Edits to an antibody Fv against an HD domain-containing protein from Apibacter muscae

Target sequence: MNYYQLVQDARQFSILAHKEQKYGAYPYDIHLGHVVEVLIRNAVGFYSEEDYTLLAVAWLHDILEDTNTSKEQLNIRFNINIAEIVYALTDGKGNTRKEKKEEVYKKIIYNQEAIIVKLADRIANVEFSLIHGNIEKIKKYYTEQKDLENYIKPNISTNLGKILFEYLEKIFTNNIYLIK

Starting Fv, with VH and VL each numbered sequentially: VH: QVQLQQSDAELVKPGASVKISCKASGYTFTKYSIHWAKQKPEQGLEWIGYINSNKGDAKYNEKFKGKATLTADKSSSTAYMQLNSLTSEDSAVYFCKRGGLDHWGQGTTLTVSS VL: DIQMTQSPASLSVSVGETVTITCRASENILGELAWYQQKQGKSPQLLVYAASNLADGVPSRFSGSGSGTQYSLKINSLQSEDFGSYYCQHLYDYPLTFGGGTRLEIK

All structures and binding effects here were computed, and would need experiments to confirm them.

1. Carrying VH G100F and VL Y92T, the modelled complex appeared less stable than the starting design, which remained the incumbent. In CDR-H3, G100 had only grazed target F78, whereas phenylalanine lay against target R77. In CDR-L3, Y92 had brushed target Q73 and I76, and threonine reached only Q73. VH L101 also lost its packing on target L6. The new ring may have shifted CDR-H3, but the two edits could not be judged separately.

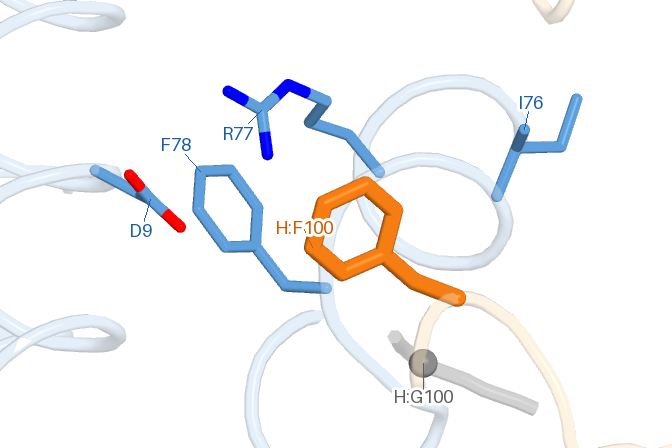
VH G100F near target D9, I76, R77 and F78, with the old residue in gray, the new one in orange and the target in blue. The close-ups each come from a single predicted structure, whose polar contacts are dashed; a bond that most other predictions lack is treated as absent in the text.

2. The model suggested that VH Y32Q with VL L96E severely hindered recognition of the target. Y32, in CDR-H1, had hydrogen-bonded to target E49 and packed against E49 and N79, while L96, in CDR-L3, had rested on target I76. The variant could not be placed reliably. A carboxylate against isoleucine was a plausible liability, though loss of the tyrosine may have contributed.

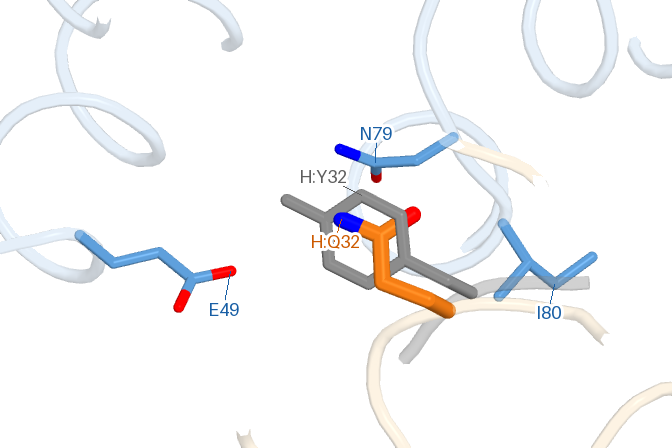
VH Y32Q with target E49, N79 and I80.

3. VL L91S, in CDR-L3, gave what was likely a poorer binder than the incumbent. Leucine and serine both made only marginal contact with target I76, so the contacts offered little explanation. A small hydroxyl side chain may have left this nonpolar patch less well covered.

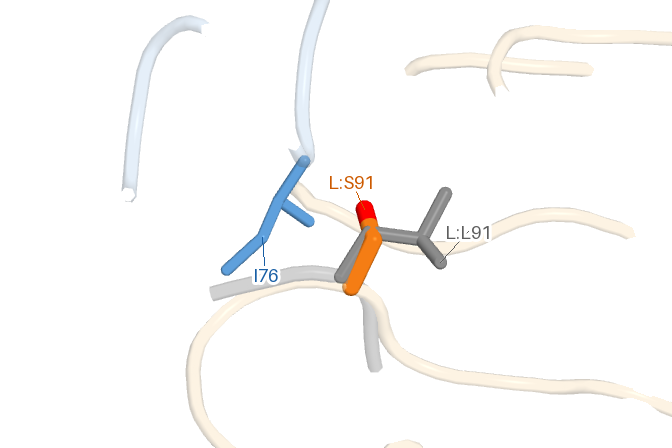
VL L91S beside target I76.

4. With VH S33W, the Fv was predicted to bind far less readily. The small CDR-H1 serine had fitted against target I80, and with tryptophan no dependable binding mode emerged. An indole would suit isoleucine chemically, so I suspected a lack of room.

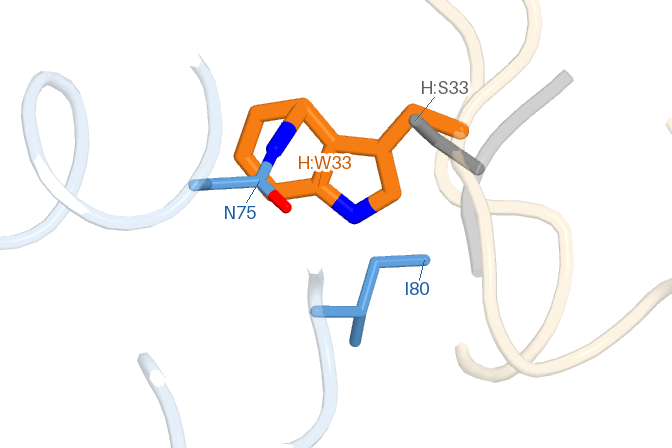
VH S33W with target N75 and I80.

5. The VH N52V variant was compared with the incumbent, and its predicted binding was judged much worse. N52, in CDR-H2, had also packed against target I80, but valine left the docking uncertain. A greasier side chain did not help, perhaps because the shape of asparagine or its polar amide supported the loop.

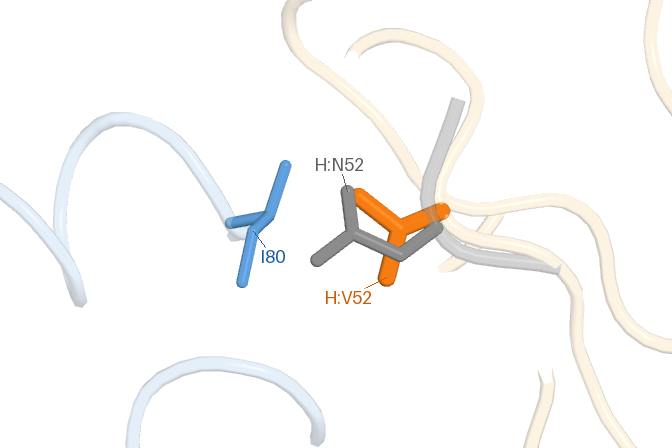
VH N52V beside target I80.

6. Once VH S33E and VH G100R were introduced, binding was expected to fall sharply. The original residues had sat against target I80 and at the edge of F78, respectively, and the variant had no well-defined orientation. Each edit brought a larger, charged side chain toward a hydrophobic residue, and either could have been responsible.

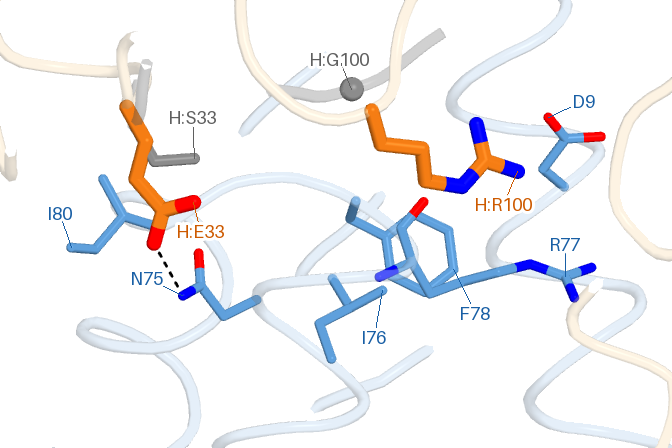
VH S33E and G100R with target D9, N75, I76, R77, F78 and I80.

7. Carrying VH G100M alone, the complex appeared far less stable in the model. Glycine's slight contact with target F78 gave way to a complex that could not be positioned with confidence. Even a flexible, uncharged replacement was costly, suggesting that CDR-H3 relied on glycine's compactness or backbone freedom. Why the earlier phenylalanine variant had still docked was unclear.

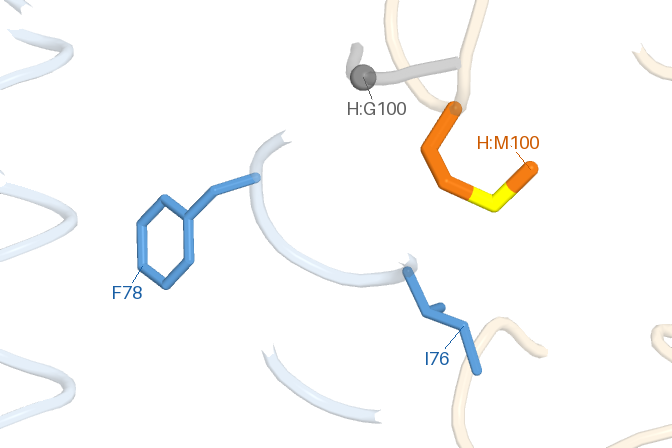
VH G100M near target I76 and F78.

8. The model suggested that VH N52A with VH G100E greatly impaired recognition. The pair removed the asparagine lying against target I80 and put an acid where glycine had skirted F78. No trustworthy arrangement was found. Both positions had already proved sensitive to single edits, so neither could be assigned the whole loss.

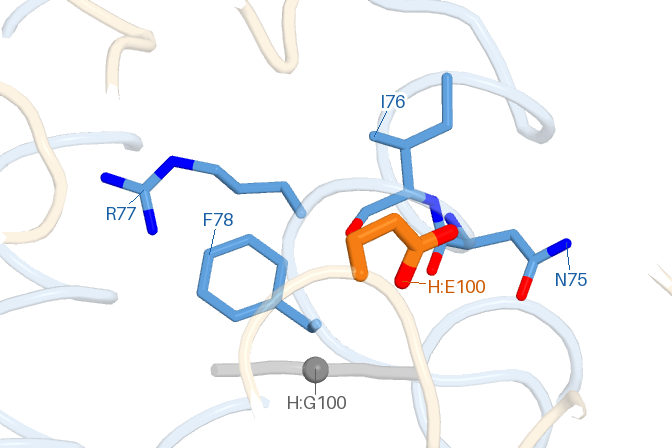
VH G100E, with the variant overlaid on the earlier design's pose, near target N75, I76, R77 and F78.

9. VH K55Y, in CDR-H2, yielded a likely weaker binder than the incumbent. Lysine had formed a salt bridge with target E84 while sitting near the like charge of target K71, whereas tyrosine merely packed on E84. Elsewhere, VH Y50 lost its hydrogen bond to target N75, and VH Y32 and L101 lost packing on target E49 and L6. The salt bridge seemed to be worth more than relief from the repulsion.

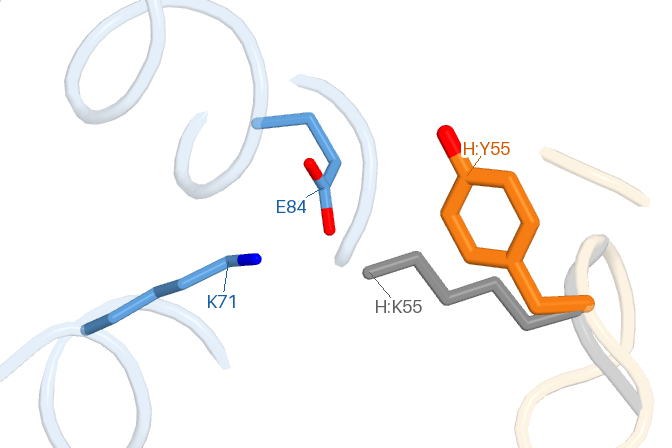
VH K55Y with target K71 and E84.

10. Given VH K55W, the Fv was expected to engage the target much less readily. Tryptophan could not replace the ion pair with target E84, and this time the placement of the Fv was unresolved. Both aromatic replacements pointed to a preference for positive charge here, with the bulkier ring perhaps harder to accommodate.

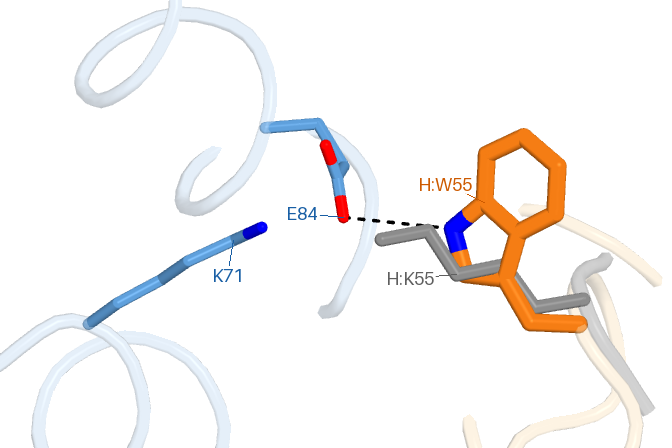
VH K55W with target K71 and E84.

11. The variant with VH Y32S and VH L101I was judged about equivalent in predicted binding, and was not carried forward. Serine gave up tyrosine's contacts with target E49 and N79 and just reached I80, while isoleucine packed on target M1 and E49 instead of L6. VH K31 lost its backbone hydrogen bond to target I80 but gained a salt bridge to E113. VL D56 picked up packing on target M1 and a hydrogen bond to the N2 backbone. These gains may have offset the losses; in this pairing, at least, Y32 was dispensable.

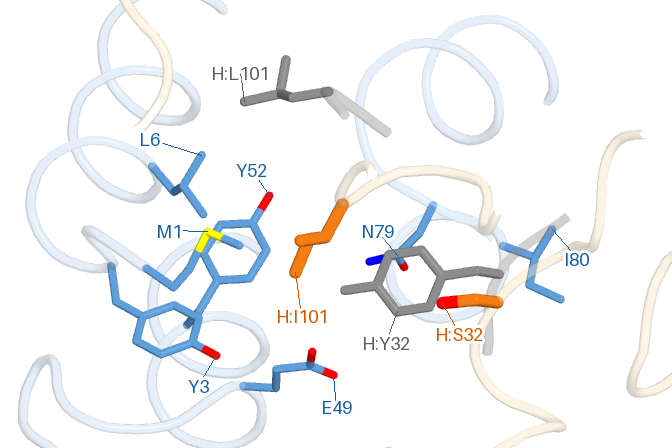
VH Y32S and L101I with target M1, Y3, L6, E49, Y52, N79 and I80.

12. With VL Y49V in place, binding was expected to decrease relative to the incumbent. This framework tyrosine had packed against the helical target residue D9, whereas valine made no persistent contact. The shorter side chain probably could not span the gap.

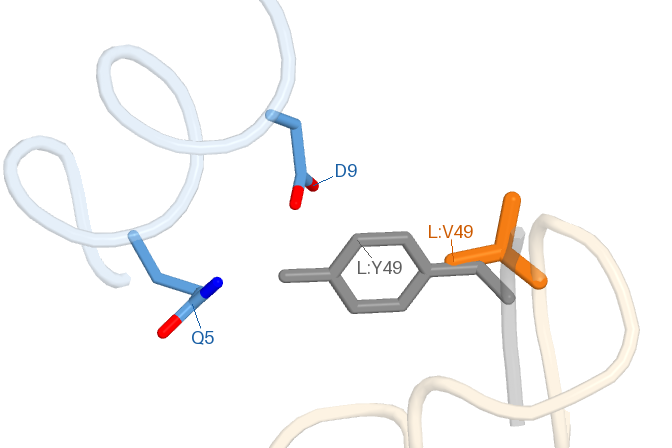
VL Y49V near target Q5 and D9.

13. Carrying VL L30K, the predicted complex appeared more stable, and this variant became the incumbent. Neither residue at this CDR-L1 position contacted the target consistently. VL Y49 gained packing on target M1, while VH Y32, S33 and L101 lost packing on target E49, I80 and L6, respectively. These shifts did not explain the gain, which might have reflected longer-range electrostatics or a change in the loop.

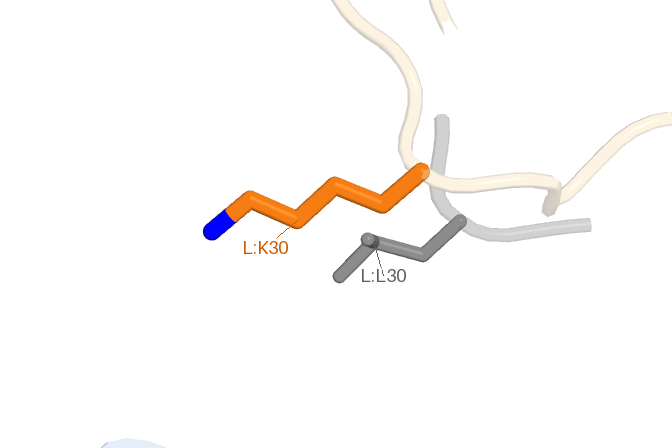
VL L30K, with no target residue close enough to be drawn.

14. The model suggested that VH T30R with VH K31Y enhanced recognition, and both CDR-H1 edits joined the incumbent. Arginine, like threonine, only skimmed target I80. Tyrosine preserved lysine's backbone hydrogen bonds to target I80 and N81 and its packing on N81, and added packing on E49. VH Y32 gained a hydrogen bond to target N79, while VL E32 lost packing on target R77. The ring's broader contact was a plausible source of the gain, but neither edit was tested alone.

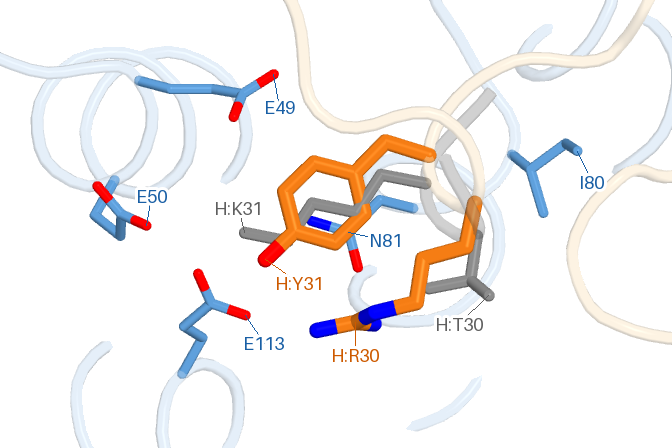
VH T30R and K31Y with target E49, E50, I80, N81 and E113.

15. VH Y27K, also in CDR-H1, produced what was likely a far poorer binder than the incumbent. Tyrosine had lightly touched target E49, and lysine, despite its complementary charge, found no lasting partner. VH T28 exchanged its hydrogen bond to E49 for packing, VH Y32 gained a hydrogen bond to E49, and VH Y50 lost one to target E72. The size of the loss suggested that the ring had helped hold CDR-H1 in shape.

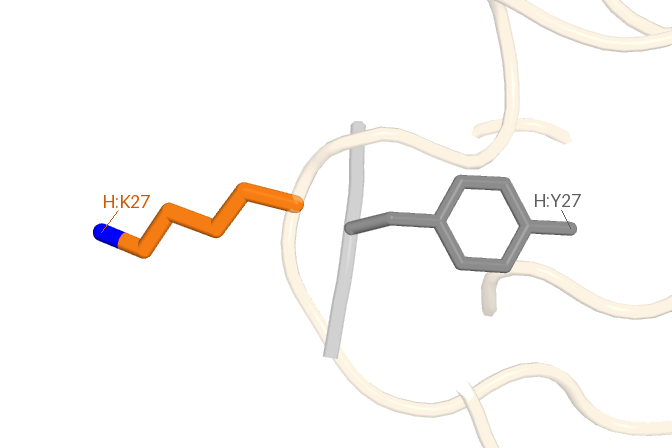
VH Y27K, with the old binder overlaid on the new pose and no target residue close enough to be drawn.

16. With VL D93K, the Fv was predicted to bind more readily, and the edit was kept. In CDR-L3, aspartate had brushed target I76, and lysine lightly touched both I76 and E72. The new salt bridge to target E72 came from VH K59, while VH Y50 and VL Y94 lost their hydrogen bonds to it. Replacing an acid with a base near this glutamate probably made the local electrostatics more favorable.

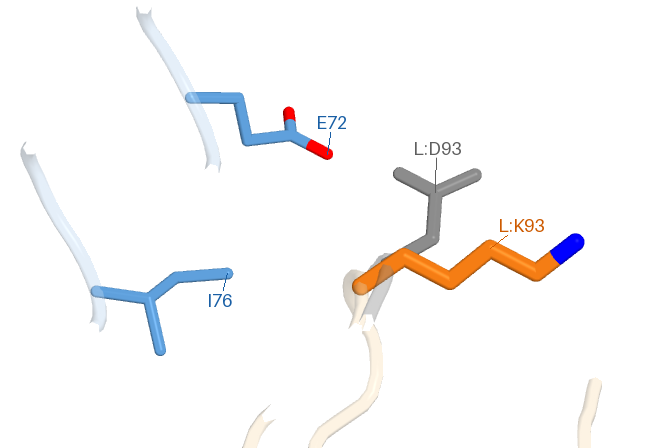
VL D93K with target E72 and I76.

The best design combined VH T30R and K31Y with VL L30K and D93K. It had a confidently modelled interface and was predicted to bind far better than the starting Fv.

Final sequence: VH: QVQLQQSDAELVKPGASVKISCKASGYTFRYYSIHWAKQKPEQGLEWIGYINSNKGDAKYNEKFKGKATLTADKSSSTAYMQLNSLTSEDSAVYFCKRGGLDHWGQGTTLTVSS VL: DIQMTQSPASLSVSVGETVTITCRASENIKGELAWYQQKQGKSPQLLVYAASNLADGVPSRFSGSGSGTQYSLKINSLQSEDFGSYYCQHLYKYPLTFGGGTRLEIK

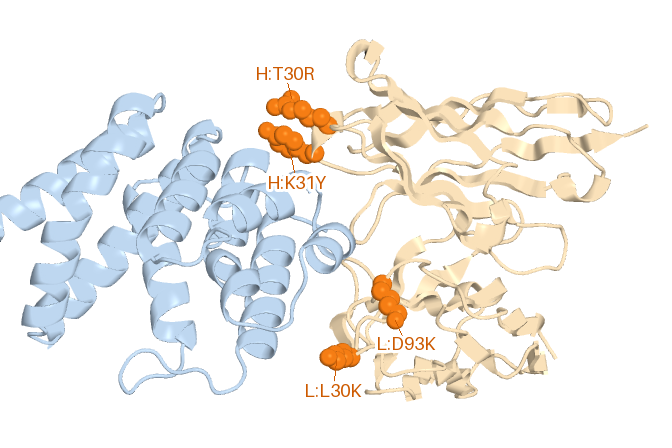
The whole final complex, with the target in pale blue, the Fv in pale orange and the side chains that differ from the start as orange spheres.

Taken together, the predictions favored close, uncharged packing on two helical isoleucines of the target. I80 was met by compact, polar VH S33 and N52, and I76 by nonpolar or aromatic VL L91, Y94 and L96. Beside I80, VH Y31 combined backbone hydrogen bonds to target I80 and N81 with ring packing on E49, while VH T28 and Y32 hydrogen-bonded to target E49 and N79, respectively. Framework VL Y49 supplied the reach to target D9 and M1.

Around these contacts, the predictions favored complementary charges: VH K55 for target E84, VH K59 for target E72 with VL K93 nearby, and VL E32 for target R77. Lysine was also preferred at VL 30, for reasons the contacts did not reveal.

The models argued against enlarging VH S33 or G100, swapping VH N52 for a small hydrophobe, trading VH K55 for an aromatic, or shortening VL Y49 or L91. Charges aimed at the isoleucines looked unpromising, though they were only tested in paired edits. Nor was a light contact a sign that a residue could be spared: single replacements of VH Y27 and G100 were among the costliest predicted changes.